The target is the thioredoxin domain of mouse TMX3, a protein disulfide-isomerase. Its binding site consists mostly of loops, together with the start of a helix, and presents both aromatic and positively charged side chains.

Target sequence: FVEDLNESFKDNRKDDIWLVDFYAPWCGHCKKLEPIWNEVGLEMKSIGSPVKVGKMDATSYSSIASEFGVRGYPTIKLLKGDLAYNYRGPRTKDDIIEFAHR

Starting design, a helical minibinder of 92 residues: SLERRFERILRKFERLVDAEGHDDKKLEDVLDKLGDLIEDFKEAGELDEDLEDAVFDVFEVFAPLVKKYPKNKDRIADIHDRLMDVVEELRQ

Modelled complex:
């Protein structure tokens, strides 16, 4: 329900709306987010949302993460075409899903 | 200034990453200094655009530091989380 994103994401995402967790594997806050992010992915599919849910190891794909303005971890972004929106709210399933549909 | 202190920390980390060998003691000393700087940053409670850029430049060096110094991964992760907490509190 959550796609593992790689270097092809830049080319393959073009017309989709993406909700992405940019993380570092060693980051403590990132590890705490992971189970919540899995719940987000499950519920987004369950409700039939058009928003795709992904995660990217920004330390392995740092050039791509940098192009999206990712400088710290975790960074949650909603990507709509050329627009990117940073999520800065509570890291709960319900709040993240609400953000994704604004 | 806090900005100059973060810039100095960054240069020390960059030298550790770029060096041909390892210097675990120097890395630990620089992490100690960054720990102290984070507490001063939290106490100052101010974040302007220049300071934010300096802080995020330091964030960008953590991934190569972890790669080169895997034994220090947990400490680098703790320092990262502490610094990120201050940044997020001030950006509200």
């Amino acid at each position: 329900f959550v796609e593992d994103l790689n270097e092809s994401f830049k080319d393959n995402r073009k017309d989709d709306i993406w909700l992405v967790d940019f993380y570092a594997p060693w980051c403590g806050h990132c590890k705490k987010l992971e189970p919540i992010w899995n719940e987000v992915g499950l519920e987004m599919k369950s409700i039939g949302s058009p928003v795709k849910v992904g995660k990217m190891d920004a330390t392995s794909y740092s050039s791509i993460a940098s192009e999206f303005g990712v400088r710290g971890y975790p960074t949650i972004k909603l990507l709509k075409g050329d627009l990117a929106y940073n999520y800065r709210g509570p890291r709960t399933k319900d709040d993240i899903i609400e953000f994704a549909h604004r | 200034s806090l900005e100059r202190r973060f810039e100095r920390i960054l240069r020390k980390f960059e030298r550790l990453v770029d060096a041909e060998g390892h210097d675990d003691k120097k890395l630990e000393d620089v992490l100690d200094k960054l720990g102290d700087l984070i507490e001063d940053f939290k106490e100052a409670g101010e974040l302007d655009e220049d300071l934010e850029d300096a802080v995020f430049d330091v964030f960008e060096v953590f991934a190569p530091l972890v790669k080169k110094y895997p034994k220090n991964k947990d400490r680098i992760a703790d320092i990262h989380d502490r610094l990120m907490d201050v940044v997020e509190e001030l950006r509200q």

Binder helix 3 lies against target residues R71, T59 and W26, while helix 4 reaches target W26 through H29, Y73, R88 and R91. None of these binders has been made or assayed, so every structure and outcome is a computed prediction.

## Design 1: position 85

Binder D85, in helix 4, hydrogen bonds to target H29 and rests against it. What does D85->H do?

Result: The replacement is predicted to be strongly damaging, and the starting sequence remains the working design. The binder can no longer be placed reliably on the target. A compact carboxylate probably suits H29 better than another histidine ring does.

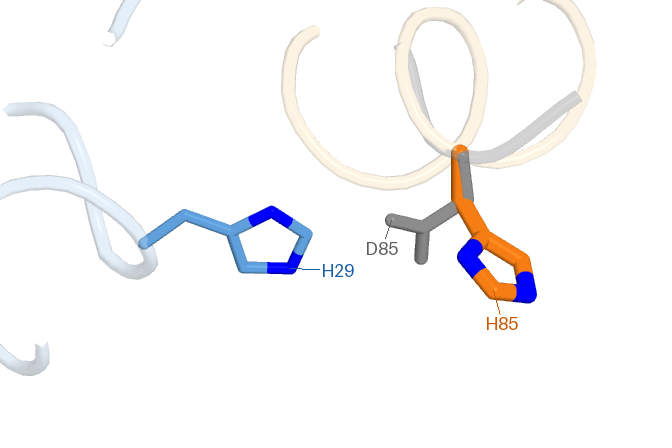
D85->H beside target H29, with the old side chain in gray, the new one in orange and the target in blue. The close-ups each come from a single predicted structure, whose polar contacts are dashed; a bond that most other predictions lack is treated as absent in the text.

## Design 2: positions 53 and 56

In binder helix 3, D53 forms a salt bridge with target R71, and F56 lies against the same arginine. How do D53->E and F56->D fare together?

Result: The pair is predicted to be advantageous and enters the working design. D56 still touches R71, while E53 has no lasting contact. Binder F59 now meets target R71 and G72, and binder E60 settles against R71, although binder D57 loses its salt bridge and binder K73 leaves target W26. Removing the ring may let its neighbours approach R71, but neither replacement can be credited alone.

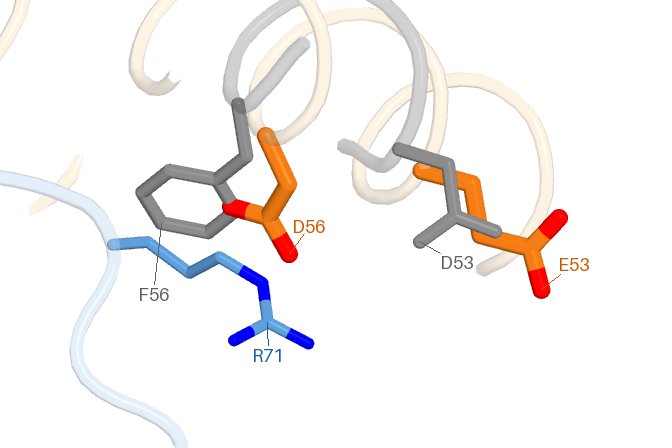
D53->E and F56->D near target R71.

## Design 3: position 66

Binder V66, in helix 3, touches target W26. What happens when V66->W puts a large aromatic group there?

Result: Severe harm is predicted, so V66 stays. No dependable bound arrangement emerges. The space beside W26 may fit a small branched side chain but not an indole ring.

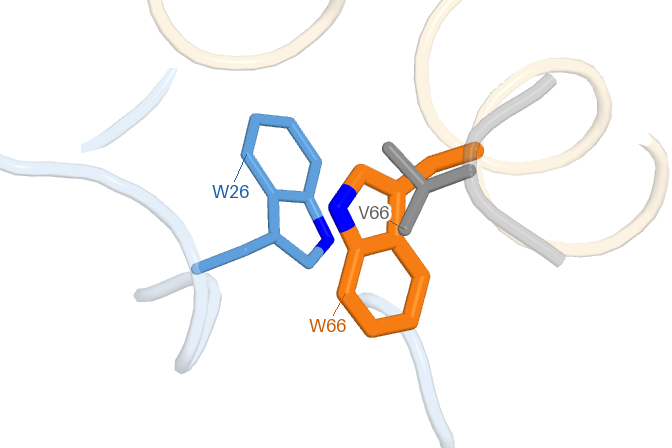
V66->W next to target W26.

## Design 4: position 81

Binder D81, in helix 4, hydrogen bonds to the backbone of target G28 and contacts H29. What follows from D81->L?

Result: Leucine is predicted to be very harmful and is not kept. The modelled binding position becomes uncertain. Target G28 and H29 begin a helix, where exposed backbone NH groups often welcome a carboxylate, and leucine probably leaves them without a partner.

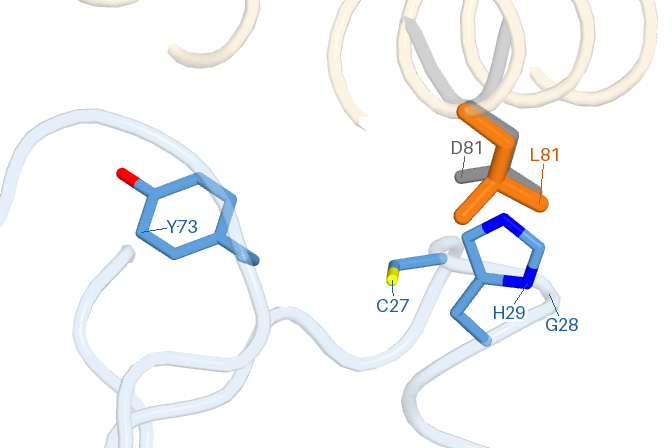
D81->L laid onto the earlier design's pose, with target C27, G28, H29 and Y73.

## Design 5: position 77

Binder A77, in helix 4, sets its methyl group against target W26. How does A77->W affect the design?

Result: It is predicted to be highly damaging, and the working design keeps A77. There is no trustworthy model of the new contacts. The likely problem is crowding where the helix passes close to the target.

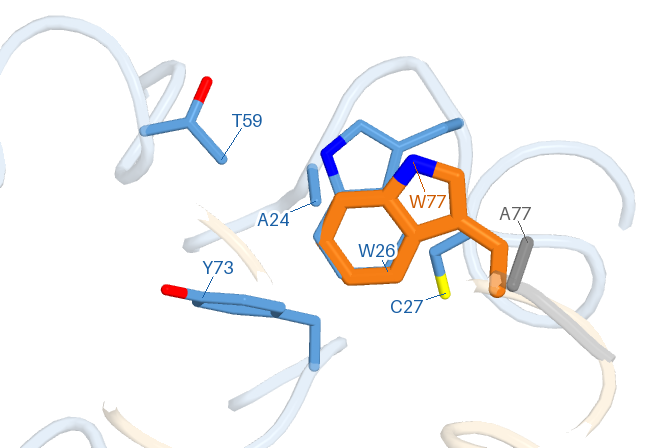
A77->W laid onto the earlier design's pose, among target A24, W26, C27, T59 and Y73.

## Design 6: positions 60 and 62

In binder helix 3, E60 lies along target R71 and forms a salt bridge with it, while F62 touches target W26. What comes of E60->Y with F62->T?

Result: The combination is predicted to be severely harmful and is dropped. The binder finds no convincing placement. Losing the charge beside R71, shrinking the nonpolar surface beside W26, or both could be responsible.

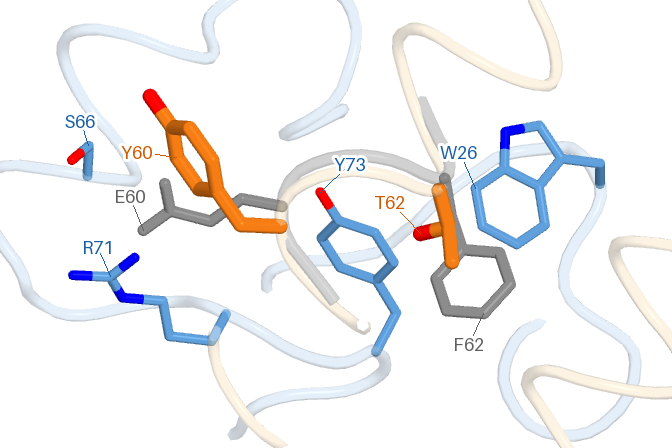
E60->Y and F62->T with target W26, S66, R71 and Y73.

## Design 7: position 56

Binder D56 rests against target R71. What does removing its side chain with D56->G do?

Result: Glycine is predicted to be helpful and joins the working design. G56 only grazes R71, but binder E53 and D57 now form salt bridges with that arginine, and binder K73 returns to target W26. Glycine usually costs a helix some stability, yet here it may give R71 room to reach the surrounding acids.

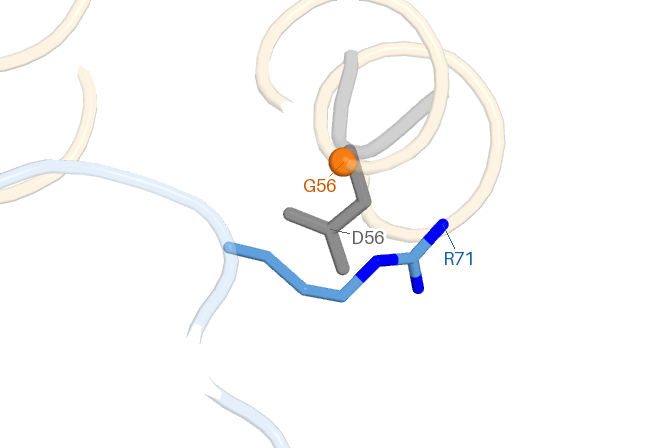
D56->G beside target R71.

## Design 8: position 77

Binder A77 still sits against target W26. What is the effect of a longer, polar side chain, A77->Q?

Result: The prediction is that it is strongly damaging, so alanine remains. Q77 touches both W26 and C27 of the target, and that wider contact does not itself explain the loss. Since tryptophan also fares badly, the position probably needs a very small residue.

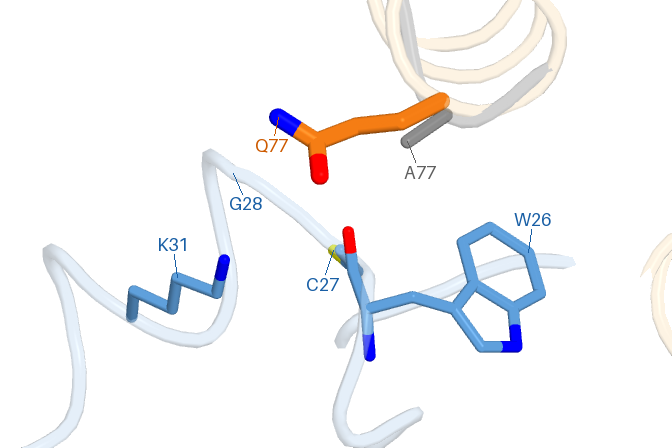
A77->Q near target W26, C27, G28 and K31.

## Design 9: positions 62 and 88

Binder F62 contacts target W26, and binder E88, in helix 4, forms a salt bridge with target R91. How does the design respond to F62->H and E88->D?

Result: Together they are predicted to be harmful, and neither is carried forward. H62 still meets W26 and D88 keeps the salt bridge, so the contacts offer no clear explanation. A more polar ring or a shorter acid might make the same interaction less well.

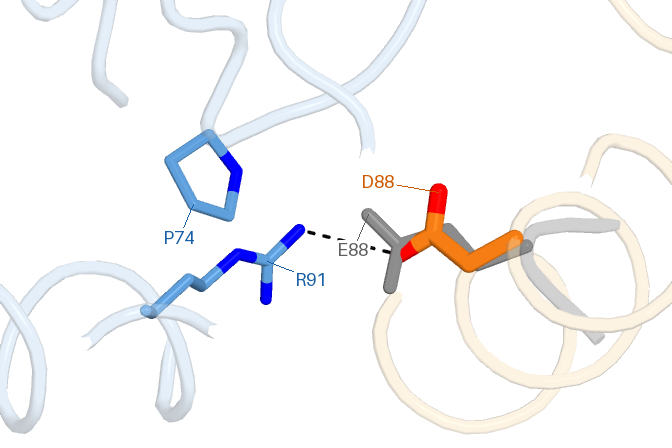
E88->D with target P74 and R91.

## Design 10: position 60

Binder E60 both lies against target R71 and pairs with its charge. What does E60->F do on its own?

Result: Phenylalanine is predicted to be damaging and is set aside. F60 touches target S66 and R71 but cannot form a salt bridge, and the one from binder E53 disappears too. The added surface apparently does not repay the lost charge pairing.

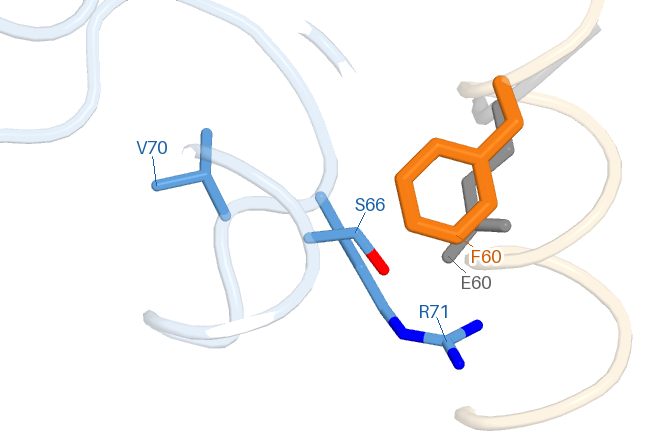
E60->F beside target S66, V70 and R71.

## Design 11: positions 56 and 62

Binder G56 hardly reaches target R71, while binder F62 rests on target W26. What if both become leucine, through G56->L and F62->L?

Result: The predicted effect is harmful, leaving the working design unchanged. L56 presses against R71, but binder F59 loses its contact with that arginine, and L62 only brushes W26. Bulk at 56 may displace F59, and leucine at 62 may cover W26 poorly, though the two effects cannot be separated.

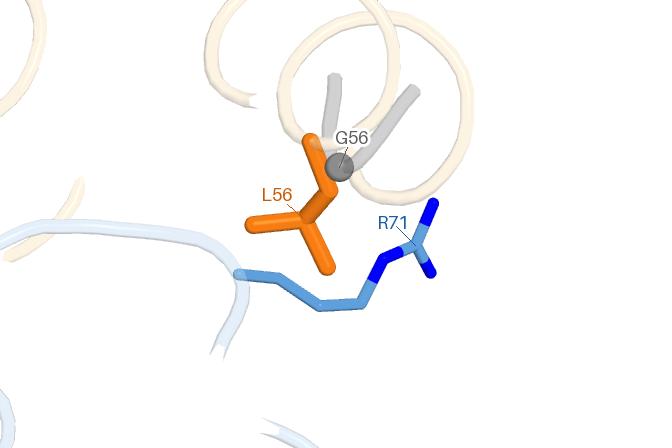
G56->L next to target R71.

## Design 12: position 43

Binder E43, in helix 2, makes no consistent contact with the target. What does E43->A change?

Result: The replacement is predicted to be tolerated, with essentially no gain or loss, and the working design keeps E43. A43 does not engage the target either, presumably because the position lies outside the interface.

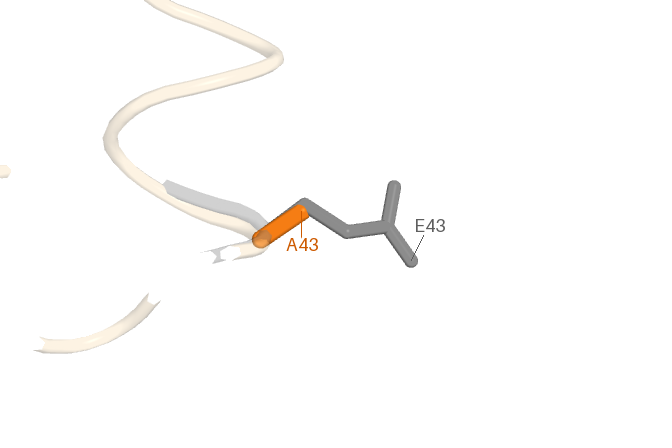
E43->A, with no target residue close enough to be drawn.

## Design 13: position 60

Binder E60 holds target R71 through a salt bridge and side-by-side contact. How does E60->W compare?

Result: Tryptophan is predicted to be harmful and is not adopted. W60 spreads over target S66, V70 and R71 without a salt bridge. As with phenylalanine, broader contact seems a poor trade for a negative charge beside the arginine.

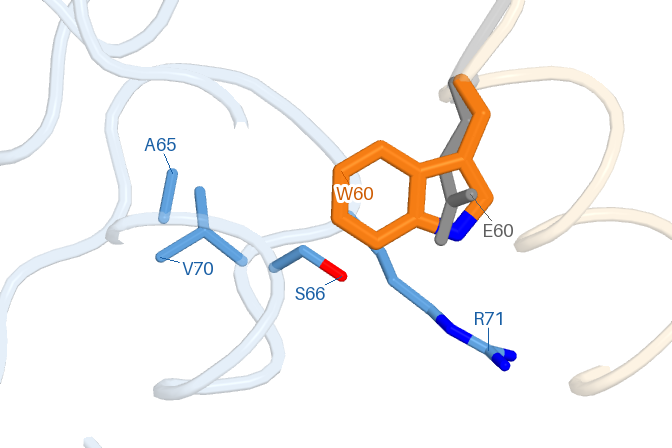
E60->W with target A65, S66, V70 and R71.

## Design 14: positions 63 and 66

In binder helix 3, A63 touches target T59 and V66 touches target W26. What comes of enlarging both, with A63->F and V66->I?

Result: This pair is predicted to be damaging, so the smaller residues stay. F63 reaches target W26, A58, T59 and Y73, and I66 remains on W26. These contacts do not account for the decline, although extra bulk at either position may disturb the fit around W26.

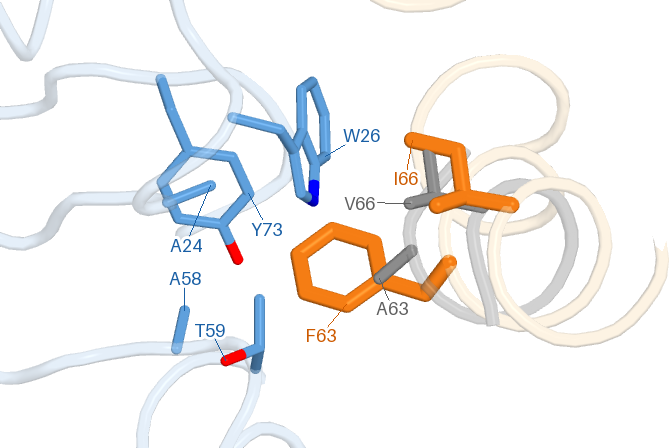
A63->F and V66->I among target A24, W26, A58, T59 and Y73.

## Design 15: position 60

Binder E60 runs alongside target R71, its salt bridge partner. What happens when E60->D shortens the side chain by one carbon?

Result: Aspartate is predicted to be advantageous and becomes part of the working design. D60 keeps the salt bridge without lying against R71, and binder M84, in helix 4, gains contact with target Y73. Taken with the aromatic replacements, this suggests that charge matters more than bulk here, and the shorter acid may let the binder seat more snugly.

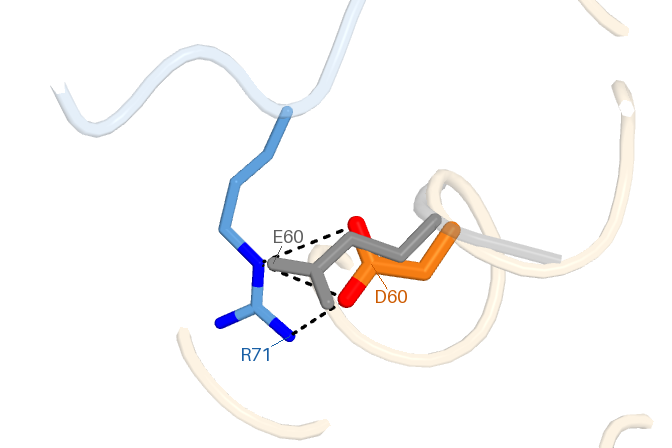
E60->D beside target R71.

## Design 16: positions 80 and 84

In binder helix 4, H80 touches target W26, C27 and Y73 and hydrogen bonds to the Y73 backbone, while binder M84 rests on target G72 and Y73. What do H80->I and M84->Q do together?

Result: They are predicted to be very damaging, and both are discarded. I80 retains only W26, with no hydrogen bond, and Q84 touches target H29, G72 and Y73. Binder D81 gains packing against target G28, but binder F62 leaves target W26 and binder R91 leaves target R88. Losing the histidine's interactions is a plausible cause, though the more polar residue at 84 may contribute.

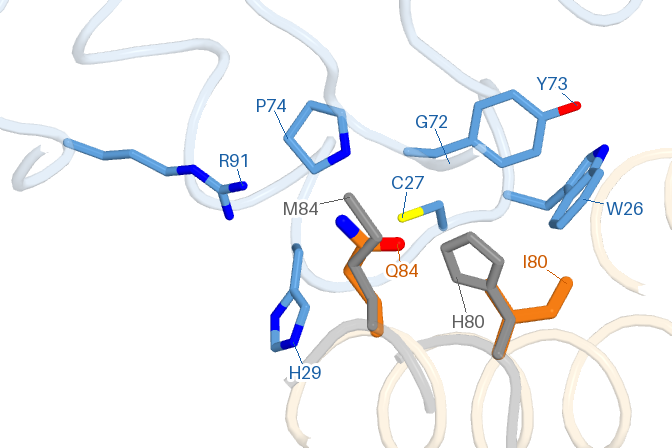
H80->I and M84->Q with target residues including W26, C27, H29, G72 and Y73.

## Design 17: position 56

Binder G56 makes only glancing contact with target R71. With D60 now in place, what does G56->D do?

Result: Restoring aspartate is predicted to be harmful, so glycine stays. D56 contacts R71 and makes a backbone hydrogen bond with it, but binder K73 leaves target W26 and binder D85 no longer rests against target H29. A local gain seems to come at the expense of the fit elsewhere, in agreement with design 7.

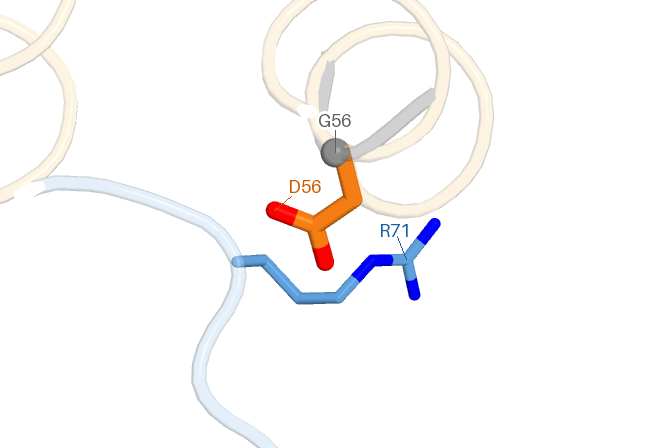
G56->D near target R71.

## What does this target want from a binder?

The best overall is design 15, which carries D53->E, F56->G and E60->D. It is predicted to be far better than the start, and its interface is modelled with confidence.

Final sequence: SLERRFERILRKFERLVDAEGHDDKKLEDVLDKLGDLIEDFKEAGELDEDLEEAVGDVFDVFAPLVKKYPKNKDRIADIHDRLMDVVEELRQ

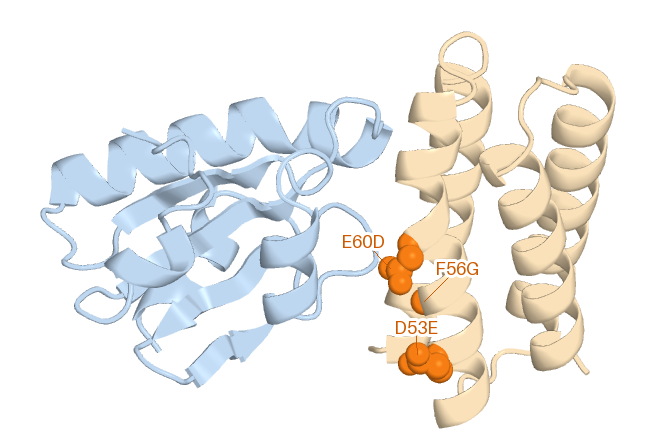
The whole final complex, with the target in pale blue, the binder in pale orange and the side chains that differ from the start as orange spheres.

Around target R71, the predictions favor acids at binder positions 53, 57 and 60, with aspartate the best of those tried at 60. Glycine is preferred at 56, apparently for the room it leaves, while binder F59 lies against target R71 and G72.

Around target W26, they favor a close fit from binder F62, V66 and a small A77, with binder K73 alongside and A63 against target T59. The evidence for F62 and A63 comes only from paired replacements.

Along helix 4, they favor aspartates at 81 and 85, which hydrogen bond to the start of the target helix at G28 and H29. They also favor keeping binder H80 and M84, judged as a pair, against target Y73. Binder E88 adds a salt bridge to target R91.

The predictions argue against aromatic residues at binder position 60, larger side chains at 77, tryptophan at 66 and loss of the acids at 81 or 85. Touching more of this target is often no advantage in the models, which prefer compact side chains with well-placed charges and hydrogen bonds.